# Side-chain swaps in a nanobody designed against thermonuclease

The target was thermonuclease from Posidoniimonas corsicana.

Target sequence: MVLLACVLRVWDLAEQSGGPPPVAEGEHRVARVVDGDTLVLDTGVRVRLQGVDSPEAARDGLPAEPWAADATDFARRFVDHAGGVVRLTLTDERLDRYGRTLAFVWDGPQCLNELLVSEGLAQARLDYRFTGTMRRRLADAQRDAQDRAVGLWSRPPTPQPTDAQDAR

Starting nanobody sequence (numbered sequentially, not by an antibody scheme): QVQLVESGGGLVQAGGSLRLSCAASGSDFDVYNMGWYRQAPGKQREVVATSAPSGNTNYADSVKGRFTISRDNDKNTVDLQMNNLKPEDTADYYCRALIFPKGSPITTYWGQGTQVTVSS

Predicted starting complex, target first:
């Protein structure tokens, strides 16, 4: 009786809030992959991969950035490999300024955020707030990708422009 | 387990051409992310070209316009046609497969490599 009443109470509070239920940690079905760092759940919730920044797809008359299609393809293949259902872990900062849910995205022990970075298909963004464990994992993944010169790291550094006159 | 076997390396003069081939074992080749990588002596391994299952390809800037990656899903091969070779292209060339196996973690396999030497 009390347990059933508690369950019904939680359900009623969510409906009274007037919006879709808050995203909980755990398993979620993905409706589509927008690009390498953005998913849409079957509930319509937009998920932004925490701690990473993938190359931008073509938009507004601008061409896709290098490796953008590869990043999107990887994320789609990850979700398909997971059977369309991924596990989300959330951070203290639940939403970005655009209302997207900030999350790490998992299939078993493998993290999509980390895998994208280790493949050179996303840059680690360690200036965001999340746990020290995940911060270290993303930093290590980026160092590994840089050491292997994969994806985003396959280009040699451009000489500094402030010394451009030394070639005259 | 996937096995990758490269072939086609050798010695060539600058300006010349070589075609590398990578034969992959296993079923499901048509869903493998394939790529060619290279490692020059004393340097880090770097991506040269990739071939996604969708047919999308990508190239390192240093080889764009000179190298062409192609795949043949019937033969389970991915080839790298290398034209206008330069001494800077001298390296061990490795085939790589990125695989999303059923019921197992996402996994990468490497071939043992084939040596390309471009003399000036």

All structures and binding effects below were computed and would need confirmation by experiment.

Round 1. Ser104Asn+Ile106Leu changed the binder's CDR3 loop. Ser104 had formed a backbone hydrogen bond with target His81, while Ile106 had rested against target Phe78, His81 and Gln110, with a backbone hydrogen bond to Gln110. Predicted affinity was far lower than for the starting design, which remained the current lead. The variant could not be placed reliably on the target, so contacts did not reveal which swap was responsible.

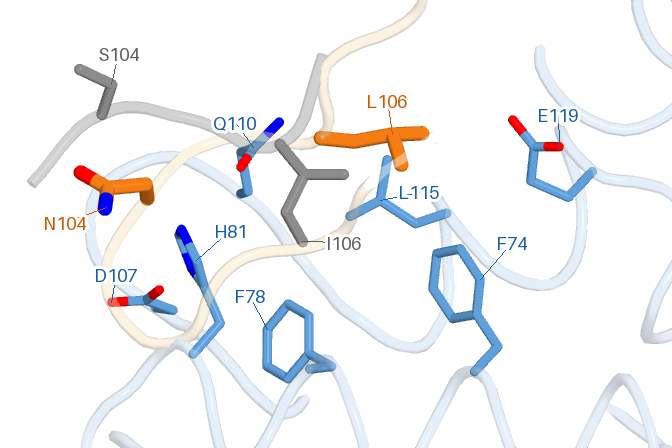
Ser104Asn+Ile106Leu is overlaid on the earlier pose near target Phe78, His81 and Gln110, with old side chains gray, new ones orange and target residues blue. Here and below, any dashes link polar atoms that lie close in one sampled model; some don't hold up in repeat predictions, and the text doesn't count them.

Round 2. Phe100Trp enlarged a CDR3 ring that had nestled among target Phe74, Arg77, Phe78 and His81. The swap sharply decreased the binder's predicted affinity and was dropped. No dependable binding geometry emerged, possibly because the two-ring indole was too bulky for this site.

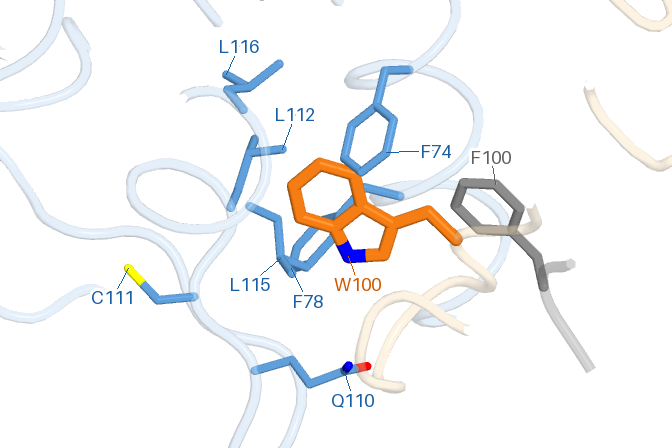
Phe100Trp is overlaid on the earlier pose near target Phe74, Phe78 and Leu115.

Round 3. Arg96Asn+Leu98Thr shortened two CDR3 side chains. Arg96 had formed a salt bridge with target Glu119 near the like-charged target Arg148, and Leu98 had touched target Phe74 and Glu119. The pair was predicted to weaken the interaction greatly and was discarded. The modelled complex was uncertain; loss of the charge pair, of nonpolar packing or of both may have been responsible.

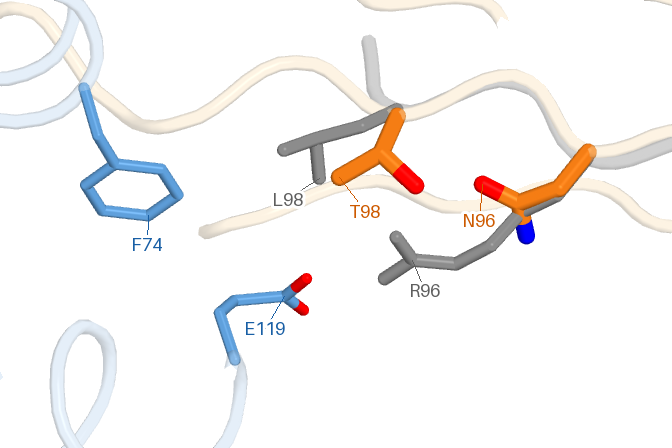
Arg96Asn+Leu98Thr is overlaid on the earlier pose beside target Phe74 and Glu119.

Round 4. Asn33Thr+Thr108Val altered CDR1, where Asn33 had hydrogen-bonded to target Arg77, and CDR3, where Thr108 had made no consistent target contact. Computed affinity was higher, and this variant became the current lead. Thr33 kept the bond to Arg77, and Val108 only grazed target Glu119. These small contact changes did not explain the gain, and neither swap could be credited alone.

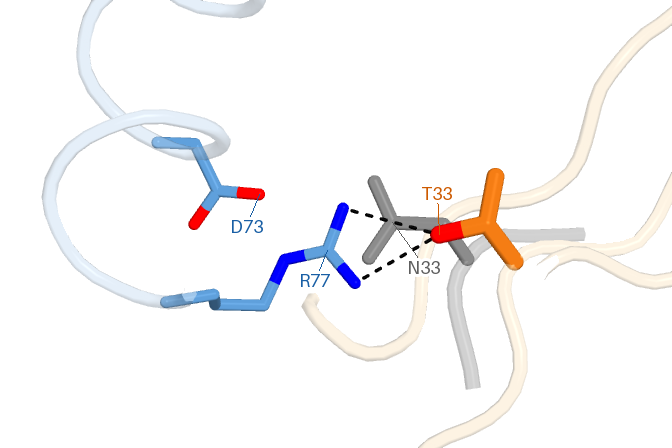
Asn33Thr is shown with target Asp73 and Arg77.

Round 5. Phe100Ile+Pro105Leu replaced the CDR3 ring lying against target Phe74, Arg77, Phe78 and His81, along with a proline that had brushed target Gln110. The change greatly decreased predicted affinity and was not kept. No reliable placement was found. Isoleucine may have matched the site poorly, or removing proline may have loosened the loop.

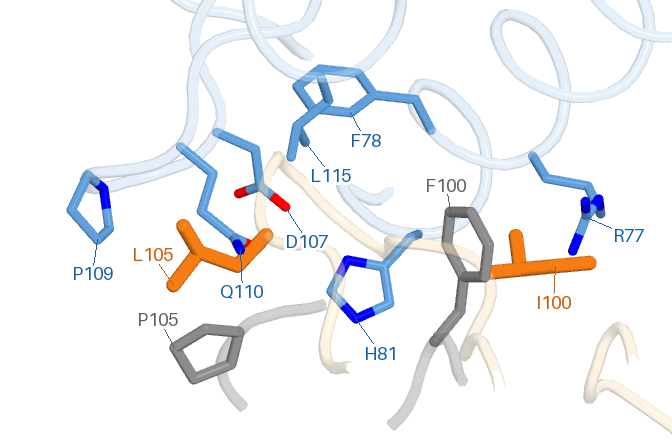
Phe100Ile+Pro105Leu is overlaid on the earlier pose near target Arg77, Phe78, His81 and Gln110.

Round 6. Phe100Thr put a small polar residue in place of the same ring, which had contacted target Phe74, Arg77, Phe78 and His81. The modelled interaction was much weaker, and the current lead stood. The binder's position was unresolved, but threonine probably offered too little nonpolar surface. Together with the tryptophan result, this suggested a need for a particular size and shape.

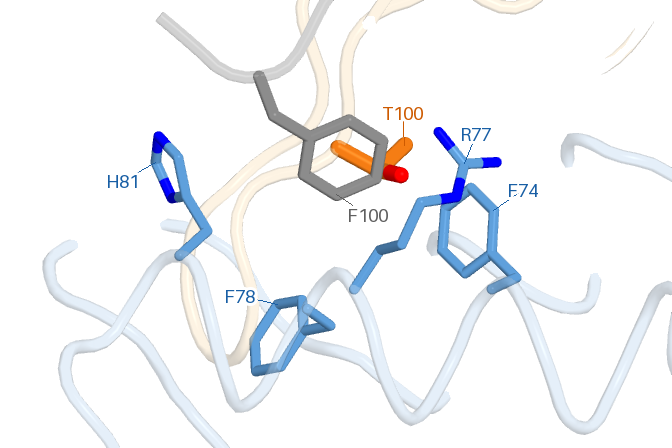
Phe100Thr is overlaid on the earlier pose among target Phe74, Arg77, Phe78 and His81.

Round 7. Tyr32Pro replaced a CDR1 residue that had no lasting contact with the target. Predicted affinity was far higher than for the current lead, and the swap was carried forward. Pro32 settled against target Phe74 and Arg77 as the binder shifted. Binder Asp30 gained packing and a salt bridge with Arg77, and binder Thr33 moved its hydrogen bond from Arg77 to target Glu119. Binder Tyr37 lost contact with target Val150, and binder Asn58 lost its hydrogen bond to target Asp70. Proline restricts the backbone and may have favored a loop shape whose new contacts outweighed those losses.

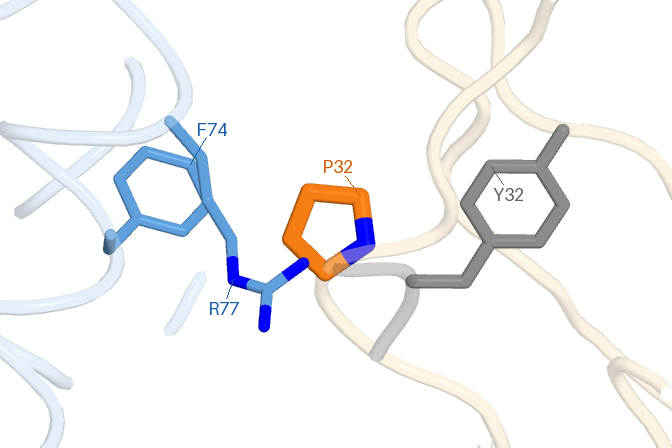
Tyr32Pro is shown with target Phe74 and Arg77, with the earlier binder overlaid on the new pose.

Round 8. Arg96Lys+Ile106Tyr changed the CDR3 salt-bridge partner of target Glu119 and the isoleucine then touching target Phe78, His81, Gln110 and Leu115. The pair decreased computed affinity and was set aside. Lys96 preserved the salt bridge. Tyr106 reached target Phe74 and hydrogen-bonded to Glu119, but left Phe78 and His81. The binder shifted, recovering some earlier contacts while losing the packing of its Asp30 and Pro32 against the target. The larger tyrosine may have displaced it, although an effect of lysine could not be excluded.

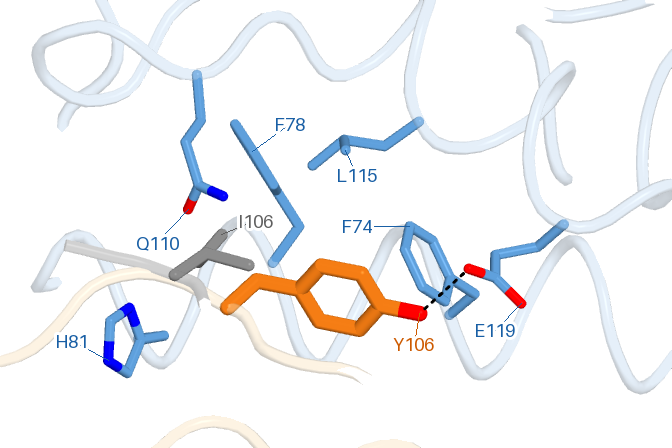
Ile106Tyr is shown with target Phe74, Phe78, His81, Gln110, Leu115 and Glu119.

Round 9. Thr50Ala+Ile106Leu altered a CDR2 residue that had skimmed target Val150 and the CDR3 isoleucine against target Phe78, His81, Gln110 and Leu115. The main finding was a much weaker predicted interaction, so neither swap was retained. Ala50 made no persistent contact. Leu106 still touched Gln110 and Leu115 but lost Phe78, His81 and the backbone hydrogen bond to Gln110. Isoleucine's branching probably suited this site better, though the swap was not tested alone.

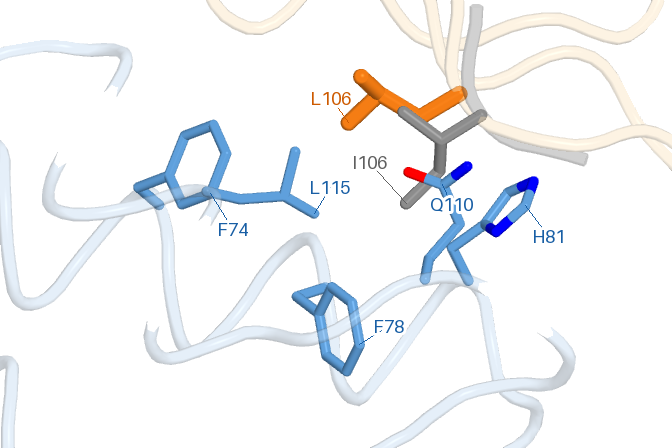
Ile106Leu is shown with target Phe78, His81, Gln110 and Leu115.

Round 10. Phe100Glu introduced a negative charge where the CDR3 ring had met target Phe74, Arg77, Phe78 and His81. Predicted affinity was far below that of the current lead, which was retained. No trustworthy complex was obtained. Any attraction to Arg77 presumably failed to offset losing the ring and placing a carboxylate beside nonpolar side chains.

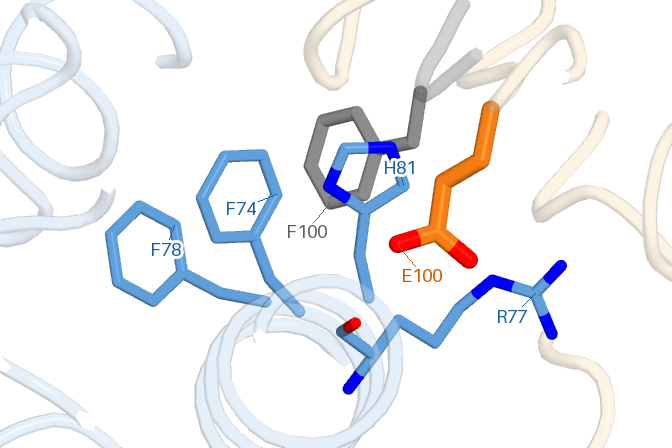
Phe100Glu is shown with target Phe74, Arg77, Phe78 and His81.

Round 11. Ala52Leu+Ser54Arg enlarged two CDR2 residues. Ala52 had lightly touched target Asp70, and Ser54 had hydrogen-bonded to it. The change increased predicted affinity, and both swaps entered the current lead. Leu52 lay against target Trp67 and Asp70, while Arg54 gave up the hydrogen bond and extended along target Ala69, Asp70 and Asp73. Broader packing and a positive charge near acidic residues plausibly helped, although no salt bridge appeared and the swaps were not separated.

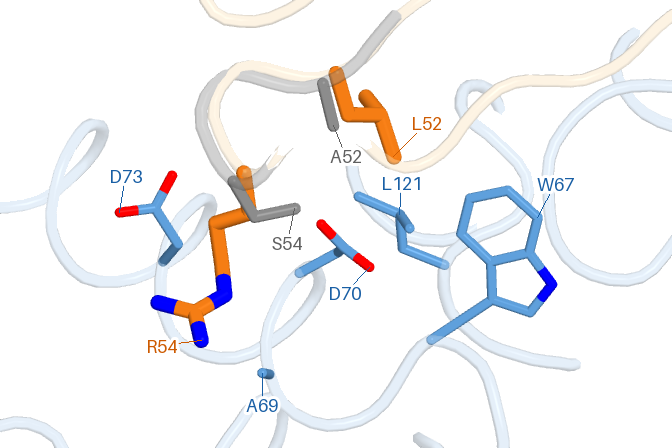
Ala52Leu+Ser54Arg is shown with target Trp67, Ala69, Asp70 and Asp73.

Round 12. Asn56Thr changed a CDR2 residue that had touched target Trp67 and Asp70 and hydrogen-bonded to the latter. The swap left the predicted interaction essentially unchanged and was not adopted. Thr56 reproduced these contacts, suggesting that another small polar side chain could serve here.

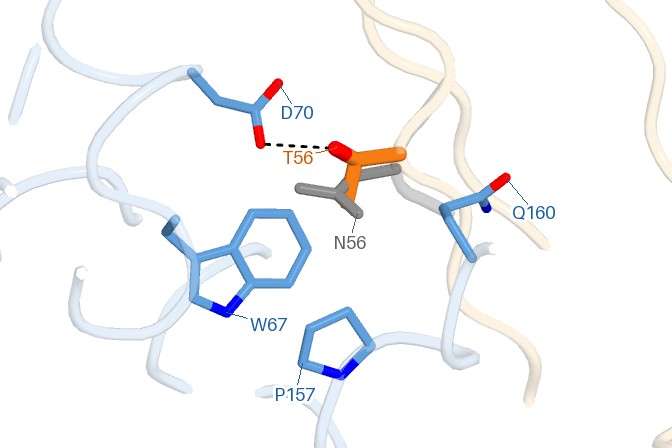
Asn56Thr is shown with target Trp67 and Asp70.

Round 13. Asn56Gln+Arg96Phe lengthened that CDR2 neighbor of target Trp67 and Asp70 and removed the CDR3 charge paired with target Glu119. Computed affinity was far lower than for the current lead, and the variant was dropped. Gln56 kept its packing but lost the hydrogen bond to Asp70, Phe96 had no stable target contact, and binder Tyr37 lost a hydrogen bond it had by then formed with target Arg148. The missing salt bridge was a likely contributor, consistent with round 3, but neither round isolated it.

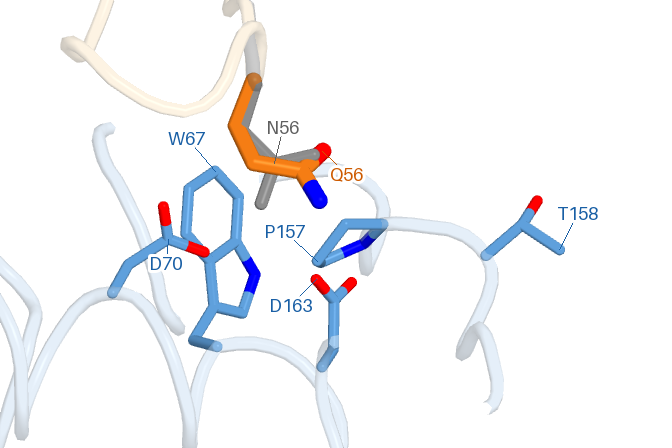
Asn56Gln is shown near target Trp67 and Asp70, with the earlier binder overlaid on the new pose.

Round 14. Ser104Asn changed only the CDR3 residue joined to target His81 by a backbone hydrogen bond. The swap did not appreciably alter predicted affinity, and serine was kept. Asn104 made the same bond, which apparently depended little on the side chain. This pointed toward Ile106Leu as the cause of the loss in round 1, although the surrounding design had since changed.

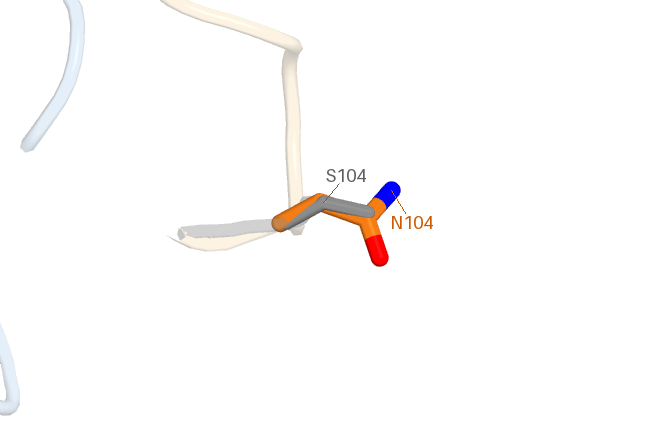
Ser104Asn is shown with the earlier binder overlaid on the new pose and no target residue near enough to draw.

Round 15. Leu52Phe+Phe100Tyr altered the CDR2 contact with target Trp67 and Asp70 and the CDR3 contact with target Phe74, Arg77, Phe78 and His81. Together the swaps weakened the modelled interaction and were rejected. Phe52 kept Trp67 but exchanged Asp70 for target Leu121 and Val150, which binder Thr50 now also pressed against. Tyr100 lost Phe74. Its added hydroxyl may have suited that site poorly, but the bulkier residue at binder position 52 could also have contributed.

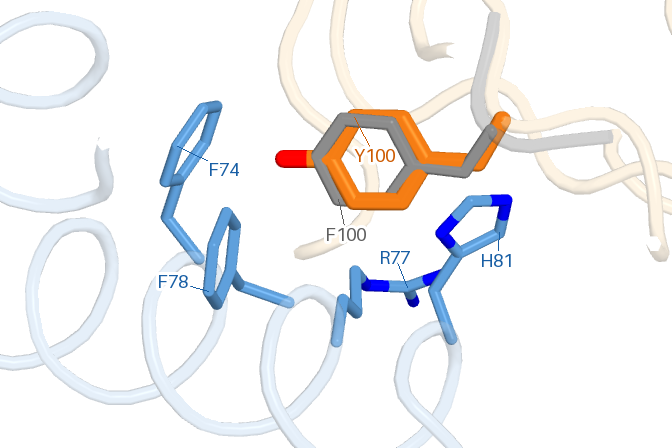
Phe100Tyr is shown with target Phe74, Arg77, Phe78 and His81.

The best design overall was that of round 11, carrying Tyr32Pro+Asn33Thr+Ala52Leu+Ser54Arg+Thr108Val. Its predicted affinity was far above that of the starting nanobody, and its interface was modelled with confidence.

Final nanobody sequence: QVQLVESGGGLVQAGGSLRLSCAASGSDFDVPTMGWYRQAPGKQREVVATSLPRGNTNYADSVKGRFTISRDNDKNTVDLQMNNLKPEDTADYYCRALIFPKGSPITVYWGQGTQVTVSS

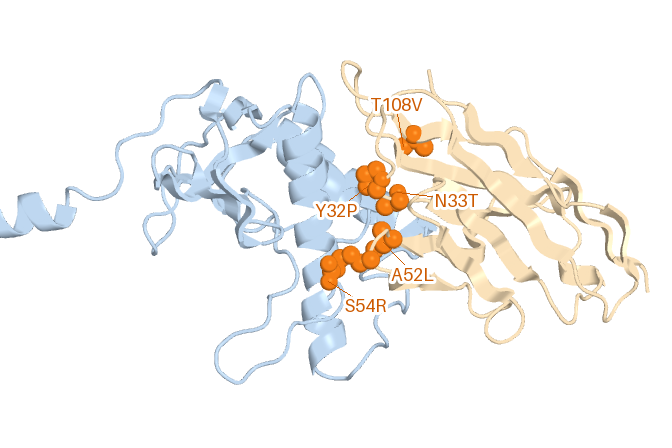
The whole final complex is shown with the target pale blue, the binder pale orange and side chains that differ from the start as orange spheres.

The predictions favored a closely fitted nonpolar core in CDR3, with binder Phe100 against target Phe74, Arg77, Phe78 and His81, binder Ile106 against target Phe78, His81, Gln110 and Leu115, and binder Leu98 beside Phe74. They also favored keeping binder Arg96 paired with target Glu119, although binder positions 96, 98 and 106 were changed only in combination.

Around this core, the clearest predicted gain came from proline at binder position 32, accompanied by a salt bridge between binder Asp30 and target Arg77. Binder Thr33 with Val108 helped as a pair, as did the nonpolar Leu52 with the positive Arg54 along target Trp67, Asp70 and Asp73. Binder position 56 accepted asparagine or threonine, and position 104 serine or asparagine. The changes to avoid, by these predictions, were larger, smaller or charged replacements for Phe100, and combinations that reshaped Ile106 or removed the positive charge at binder position 96.